Fitting a nanobody to an IPT/TIG domain protein

How does a binder grip a surface built largely of strands, where glycines leave the backbone exposed and polar side chains sit among hydrophobic ones? That is the problem posed by this site on our target, an IPT/TIG domain-containing protein from Frankiaceae. Every structure and every effect on binding described here comes from computation, not experiment.

The target sequence is: MRGLSRTKALVLTAATGASLAMVPAAAASAGTTNNPLTVAGTVRCVLGTPVSLKITGGGESHGGVVGPGGQFSIFFGNPQLPSTAKAEVRCDVGQTRTYPSTTFNMVRPAVGQTLVVNLNVA

The starting nanobody is: EVQLLESGGGEVQPGGSLRLSCAASGFTFSYNPMHWYRQAPGKQREWVSTIDTDGDAFYAESVKGRFTISRDNAKNTLYLQMSSLRAEDTAVYYCARLNGGAFYRLVWGQGTLVTVKP

In silico complex, binder last:
Amino acid sequence: MRGLSRTKALVLTAATGASLAMVPAAAASAGTTNNPLTVAGTVRCVLGTPVSLKITGGGESHGGVVGPGGQFSIFFGNPQLPSTAKAEVRCDVGQTRTYPSTTFNMVRPAVGQTLVVNLNVA
Amino acid sequence: EVQLLESGGGEVQPGGSLRLSCAASGFTFSYNPMHWYRQAPGKQREWVSTIDTDGDAFYAESVKGRFTISRDNAKNTLYLQMSSLRAEDTAVYYCARLNGGAFYRLVWGQGTLVTVKP
């Protein structure tokens, strides 16, 4: 569950009986942002058609759809950079679905907040 | 041609609520993360919120818990529900999209003014 969750904690302990434990509302752990980064570019499958991808890096993991020409854009709220990132791409070959992956260096660009990468996965 | 048209701004008292809309055209809305930015008088434009194509929402710390971003892909419309508004939220609010074509730069609408009166 990404993009939601809050944290609240209340623990009540009854001295004479069963304990009532109030689980805190889960903290929303997706997307606390002080220094965001967009990772954008194109992705190509050596075999098949790219449909979606997931990039894990900088202590965050986010997915996105792949658009025309292999275009993608994935937003990172507060990634810890530099990081080796892993891109896992869903490639559809007819009825067969594969998930090839590759790695890249996820670094803060010198200008702006968009890191452009072009990915080929096999 | 890409068009982003913001609406829903206005004057509101502290603690009030507003809902901003952004009508998008000229690109496939559902393939694009969408962003809200704002610019207060005399300040740099700052990021407010982002919603990705999977529907995950991200917020600047200053608005977290008070603003809710959403999208309606069938209507090509981005929303920002603002509540518990404060004087420091006074700004022109911009809808933005990353241009994935040639240069990967943000493209903006004309903006809608939100004024929170003290």
């Amino acid at each position: 569950m990404r993009g939601l969750s809050r944290t609240k904690a209340l623990v009540l302990t009854a001295a004479t009986g069963a304990s009532l434990a109030m689980v805190p509302a889960a903290a929303a752990s997706a997307g606390t942002t002080n220094n965001p980064l967009t990772v954008a570019g194109t992705v190509r499958c050596v075999l098949g058609t790219p449909v979606s991808l997931k990039i894990t890096g900088g202590g965050e993991s986010h997915g996105g759809v792949v658009g025309p020409g292999g275009q993608f854009s994935i937003f990172f709220g507060n990634p810890q950079l530099p990081s080796t990132a892993k891109a896992e791409v869903r490639c559809d070959v007819g009825q067969t679905r594969t998930y090839p992956s590759t790695t890249f260096n996820m670094v803060r660009p010198a200008v702006g907040q968009t890191l452009v990468v072009n990915l080929n996965v096999a | 041609e890409v068009q982003l048209l913001e609406s829903g701004g206005g004057e509101v008292q502290p603690g009030g609520s507003l809902r901003l809309s952004c009508a998008a055209s000229g690109f496939t809305f559902s393939y694009n993360p969408m962003h809200w930015y704002r610019q207060a008088p005399g300040k740099q434009r700052e990021w407010v919120s982002t919603i990705d194509t999977d529907g995950d929402a991200f917020y600047a710390e200053s608005v977290k818990g008070r603003f809710t971003i959403s999208r309606d892909n069938a209507k090509n419309t981005l929303y920002l529900q603002m509540s518990s508004l404060r004087a420091e939220d006074t700004a022109v609010y911009y809808c933005a999209r990353l241009n994935g074509g040639a240069f990967y730069r943000l493209v903006w609408g004309q903006g809608t003014l939100v004024t929170v009166k003290p």

Residues are numbered sequentially along each chain, not by an antibody scheme. Each mutant is made from the best design so far, the template, and compared with it.

Begin in the binder's CDR1 loop, where Asn32 makes no steady contact with the target. With Asn32Tyr, would the complex be more or less stable? Less stable, the prediction says. The mutant cannot be placed on the target with confidence, so contacts offer no explanation, and we keep the starting design.

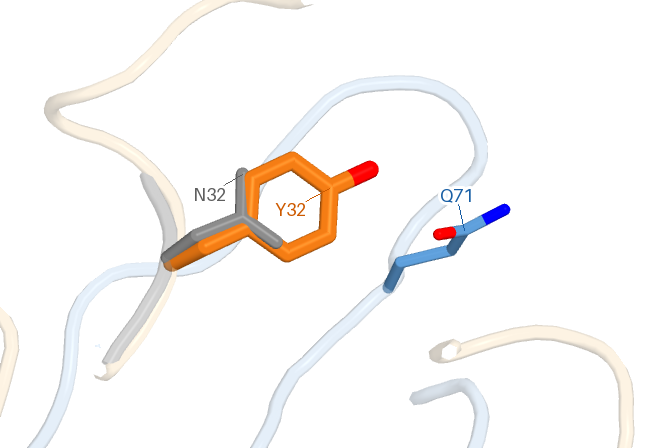
Asn32Tyr overlaid on the template's pose near target Gln71, with the old side chain gray, the new one orange and target residues blue. Dashes in these pictures mark polar contacts in a single prediction; a bond that most other predictions lack is treated as absent in the text.

The binder's His35, also in CDR1, rests against target Phe75. Does His35Phe impair binding? Yes, predicted binding is severely impaired, and no reliable arrangement of the complex emerges. An aromatic ring alone seems insufficient here; histidine's smaller size or its polar nitrogens may matter.

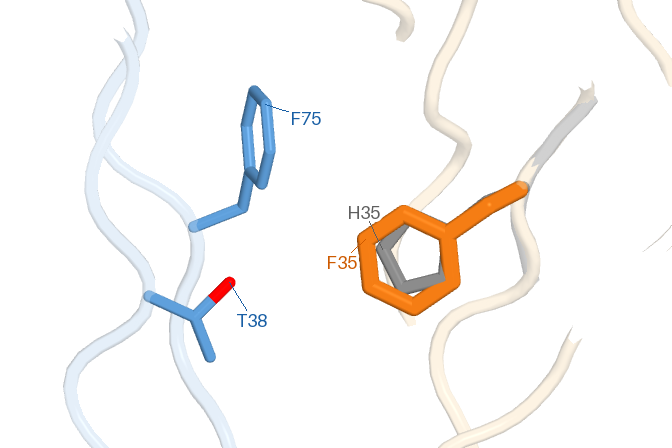
His35Phe overlaid on the template's pose, with target Thr38 and Phe75.

In the binder's CDR3, Leu98 just brushes target Thr38, Ala40, Ser73 and Thr114. Does Leu98His hurt binding? Yes, it is predicted to hurt. Where the histidine would sit is uncertain, but a rigid polar ring may fit this space less well than leucine does.

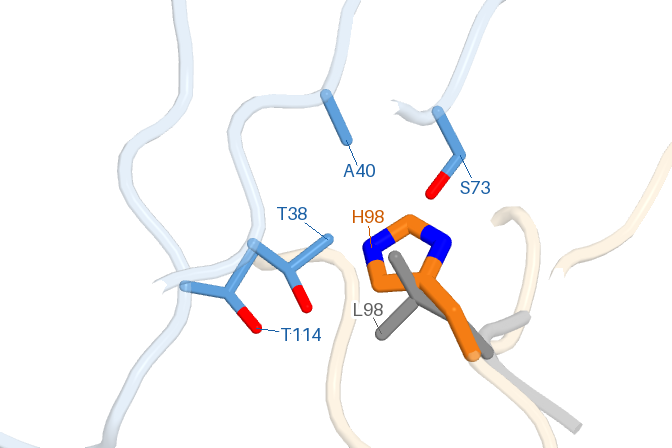
Leu98His with target Thr38, Ala40, Ser73 and Thr114.

Suppose we can afford only mutants that improve binding. Does Ser30Lys qualify, replacing a CDR1 serine that grazes target Val65? It doesn't; computed binding goes down. The modelled complex is too uncertain to tell us whether lysine's length or its charge is responsible.

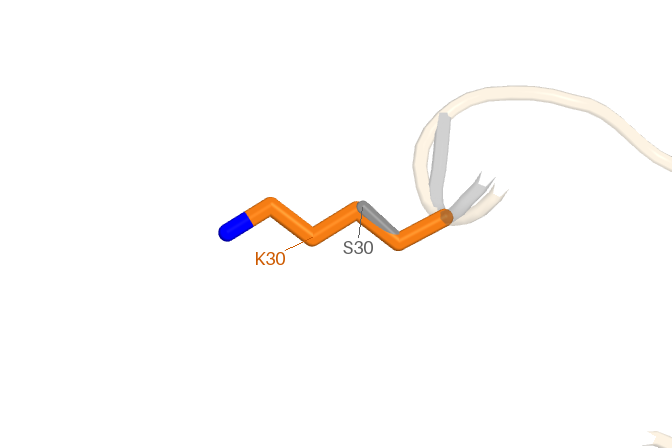
Ser30Lys overlaid on the template's pose, with no target residue close enough to draw.

Tyr104 in the binder's CDR3 lies across target Ala40, Gly41 and Val116. Would Tyr104Ile make the complex more or less stable? Less stable, by prediction, with no dependable placement of the binder. Isoleucine is hydrophobic, but a branched chain probably covers such small residues less well than a flat ring.

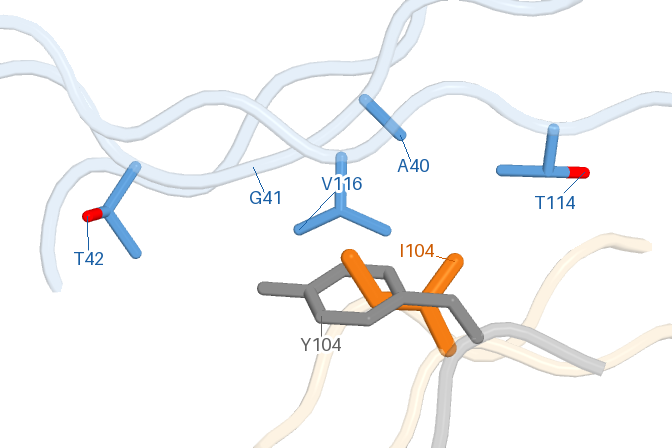
Tyr104Ile overlaid on the template's pose, with target Ala40, Gly41, Thr42, Thr114 and Val116.

Stay with that tyrosine and the same patch. Does Tyr104Gln impair binding? Yes, and the predicted loss is large. We have no trustworthy contacts for glutamine, but the two replacements suggest an order: giving up the ring is costly, and giving up hydrophobic character as well costs more.

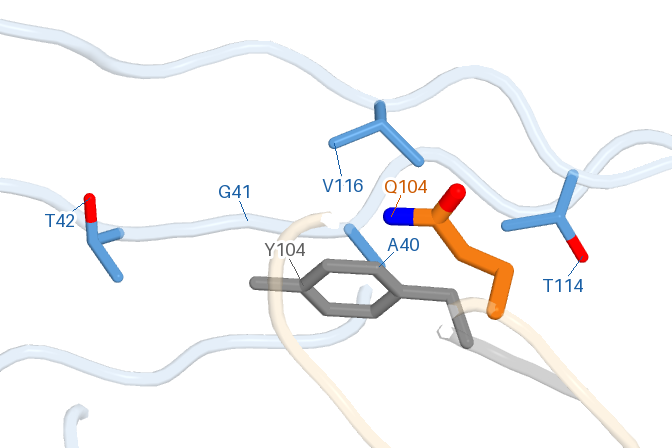
Tyr104Gln overlaid on the template's pose, with target Ala40, Gly41, Thr42, Thr114 and Val116.

Back in CDR1, the binder's Tyr31 leans on Gly67 and Pro68 in a target loop. Does Tyr31Asn hurt? Yes, modelled binding suffers badly, and the mutant's position is unresolved. Aromatic rings often stack well against proline and exposed backbone, and a short amide probably cannot supply that surface.

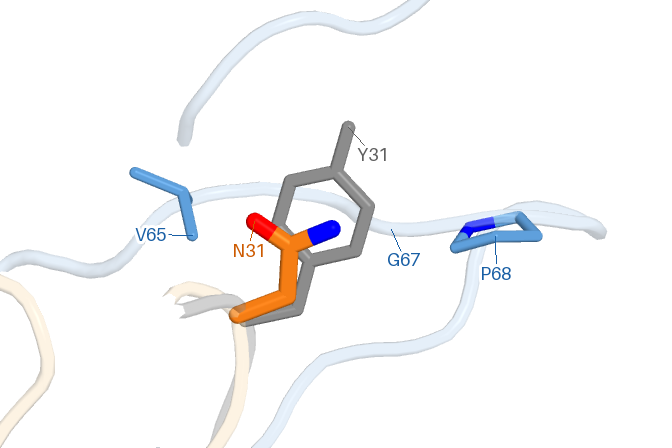
Tyr31Asn overlaid on the template's pose, with target Val65, Gly67 and Pro68.

Asp56 in the binder's CDR2 sits against target Arg2. If we pay only for improvements, does Asp56Thr make the cut? It doesn't; predicted binding falls. No clear structure emerges, though losing a negative charge beside a positive arginine is a plausible cause.

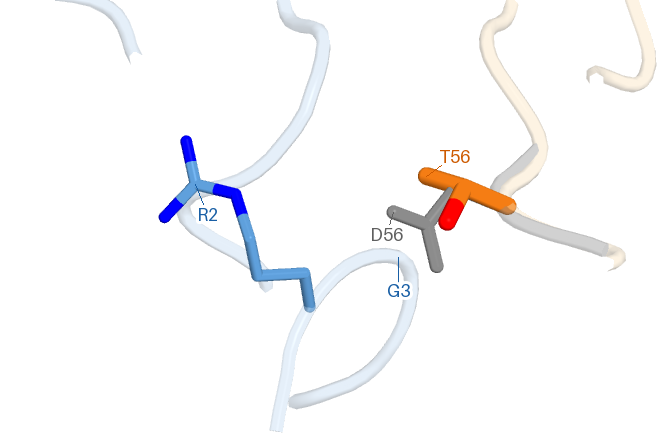
Asp56Thr overlaid on the template's pose, with target Arg2 and Gly3.

Return to the binder's Leu98 and its light contact with target Thr38, Ala40, Ser73 and Thr114. Would Leu98Gly leave the complex more or less stable? Less stable, according to the calculation, which settles on no firm geometry. Since histidine and glycine both fall short, leucine may fill space or support CDR3 in a way its sparse target contacts do not reveal.

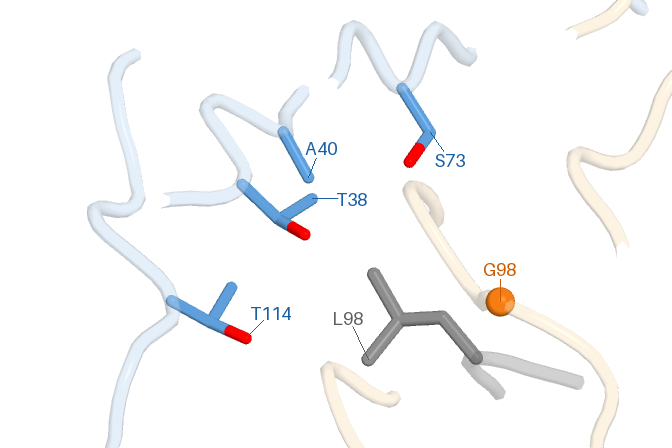
Leu98Gly with target Thr38, Ala40, Ser73 and Thr114.

Nearby in CDR3, the binder's Gly100 uses its backbone to hydrogen-bond with target Gln71. Does Gly100Phe impair binding? No, it greatly improves predicted binding. The binder shifts, and the new ring lies against target Gln71, Phe72 and Ser73. It probably buries a stretch of strand that glycine leaves uncovered. This mutant becomes the template.

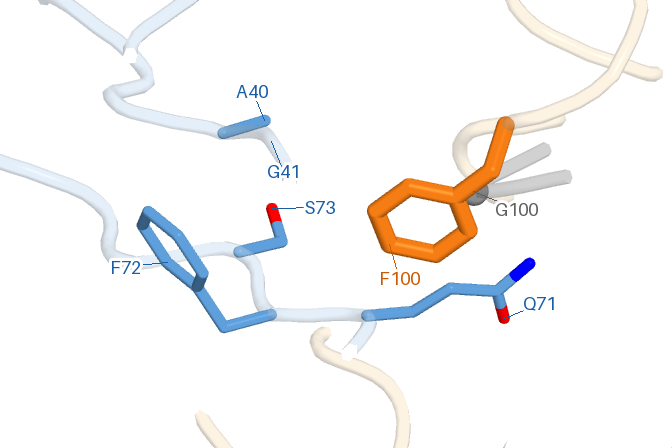
Gly100Phe, with the earlier binder overlaid on the new pose, beside target Ala40, Gly41, Gln71, Phe72 and Ser73.

In CDR2, the binder's Asp54 only skims target Gly63 and Gly64. Does Asp54Leu hurt binding? No, it is predicted to help. Leucine settles onto both glycines as the binder moves again, although its Phe100 loses contact with target Ser73. Glycines offer no countercharge to aspartate, so a nonpolar side chain is probably easier to bury there. The template now carries both Leu54 and Phe100.

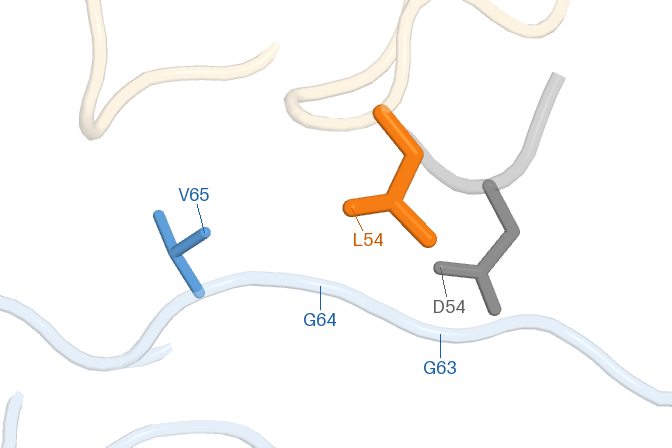
Asp54Leu with target Gly63, Gly64 and Val65.

Leu106, late in the binder's CDR3, has no lasting contact with the target. Does Leu106His earn a place in our budget for improvements? It doesn't; computed binding drops sharply, and the binder has no convincing placement. Target contacts do not explain this. Perhaps leucine helps hold the loop in shape.

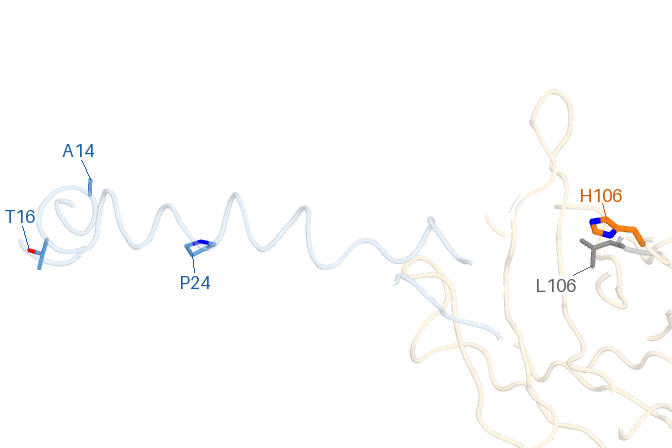
Leu106His with target Ala14, Thr16 and Pro24.

The binder's Phe58, in CDR2, presses against target His62, Phe75 and Gly77. With Phe58Gly, is the complex more or less stable? Far less stable, in the prediction. Glycine keeps no steady contact, and the binder repositions: its Trp47 reaches target Gly77 and its Phe100 regains target Ser73, while its Leu98 loses target Thr114. The added contacts apparently cannot replace the missing ring, so Phe58 stays.

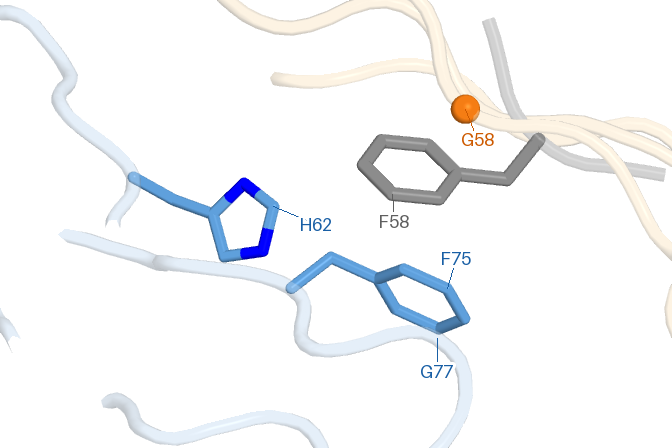
Phe58Gly with target His62, Phe75 and Gly77.

In the template, Phe100 covers target Gln71 and Phe72. Does Phe100Thr impair binding? Yes, binding is expected to weaken. The binder shifts and threonine forms a hydrogen bond with target Gln71. Both glycine and threonine bond to that residue and both trail phenylalanine, which suggests that broad packing is worth more at this position.

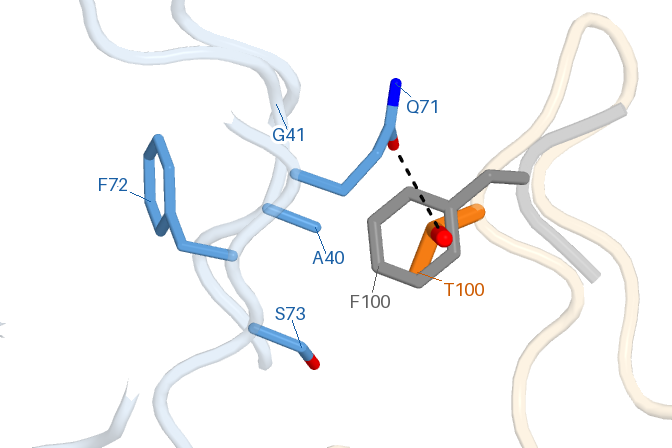
Phe100Thr with target Ala40, Gly41, Gln71, Phe72 and Ser73.

The binder's Asn32 in CDR1 still has no steady partner on the target. Does Asn32Tyr hurt binding in the present template? No, here it helps predicted binding, and we carry it forward. The binder adjusts its position, and tyrosine hydrogen-bonds to target Gln71. Why does the same mutation lose in the starting design? Gly100Phe and Asp54Leu have each moved the binder since, perhaps giving tyrosine a better approach, though we cannot separate their contributions.

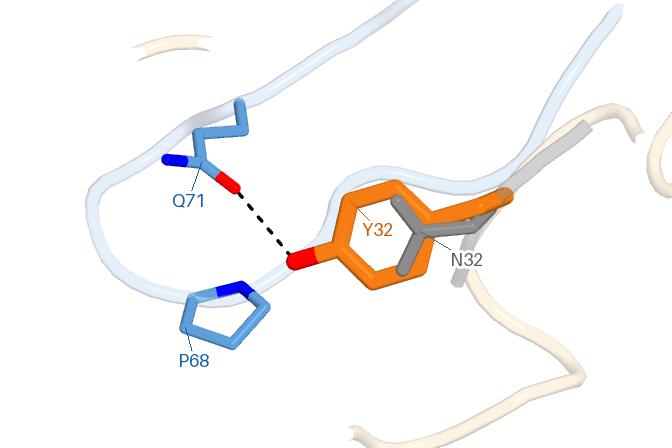
Asn32Tyr with target Pro68 and Gln71.

Phe103 in the binder's CDR3 makes no consistent target contact. With funds only for better binders, does Phe103Tyr qualify? It doesn't; predicted binding is about flat, and the template stands. Tyrosine finds no steady partner either, so its hydroxyl seems to add nothing.

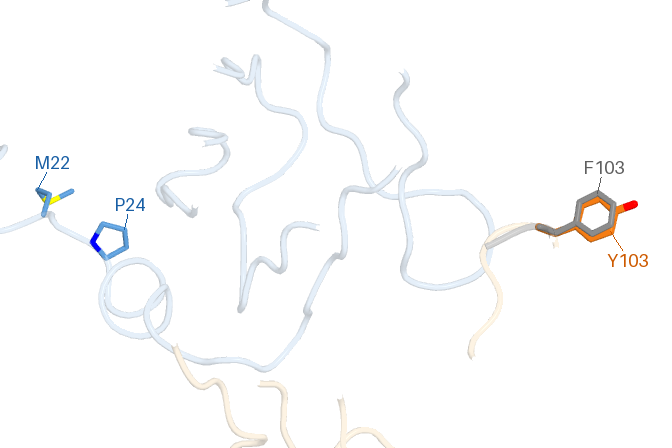
Phe103Tyr with target Met22 and Pro24.

What if that unengaged ring goes altogether: would Phe103Leu make the complex more or less stable? About equally stable, by calculation, so the template is unchanged. Leucine also forms no lasting contact, suggesting that the interface does not need an aromatic group here.

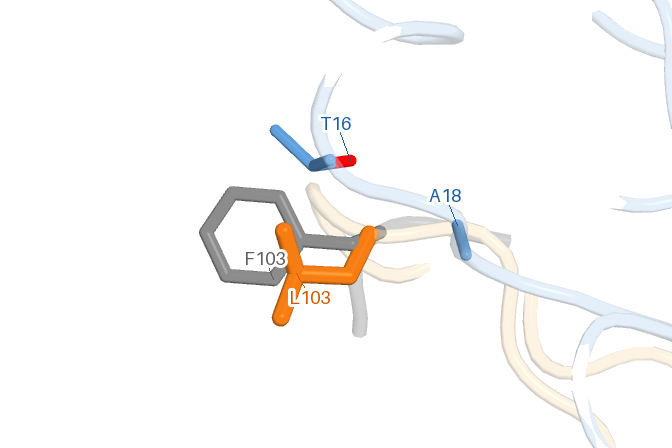
Phe103Leu, with the template overlaid on the new pose, beside target Thr16 and Ala18.

Phe103Ile replaces the same ring with a side chain that branches next to the backbone. Does it impair binding? No; modelled binding is left essentially intact, and we retain phenylalanine. Isoleucine likewise has no steady hold on the target, which probably explains the tolerance.

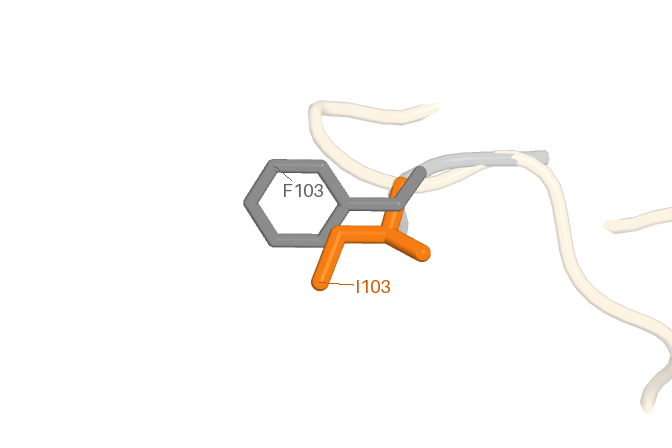
Phe103Ile, with the template overlaid on the new pose and no target residue close enough to draw.

The best design overall combines Asn32Tyr, Asp54Leu and Gly100Phe. Its predicted binding is far better than that of the start, and its interface is modelled with confidence.

Its sequence is: EVQLLESGGGEVQPGGSLRLSCAASGFTFSYYPMHWYRQAPGKQREWVSTIDTLGDAFYAESVKGRFTISRDNAKNTLYLQMSSLRAEDTAVYYCARLNFGAFYRLVWGQGTLVTVKP

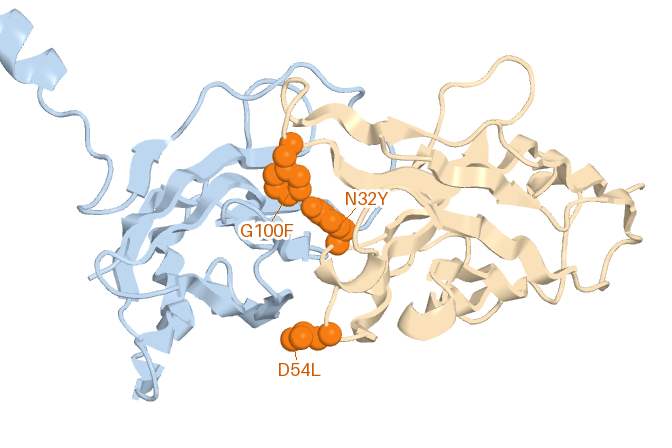
The whole final complex, with the target pale blue, the binder pale orange and the side chains that differ from the start as orange spheres.

So what does this target want from a binder? The predictions favor broad side chains laid over its strands and small residues. On the binder, that means Tyr104 over target Ala40, Gly41 and Val116, Tyr31 against target Val65, Gly67 and Pro68, Phe100 along target Gln71 and Phe72, and nonpolar Leu54 on target Gly63 and Gly64. Target Phe75 is surrounded by the binder's His35, Trp47, Thr50 and Phe58; here the predictions favor keeping the ring at 58 and histidine over phenylalanine at 35.

Hydrogen bonds complement this packing. The binder's Thr53, never varied here, bonds to the backbone of target Val65, and its Tyr32 bonds to target Gln71, although that tyrosine is favored only in the template already carrying Leu54 and Phe100.

The predictions argue against shrinking the binder's contacting aromatic residues, putting lysine at 30 or exchanging Asp56 for threonine. They also favor keeping Leu98 and Leu106, despite little or no target contact, whereas position 103 accepts tyrosine, leucine or isoleucine with no clear gain or loss.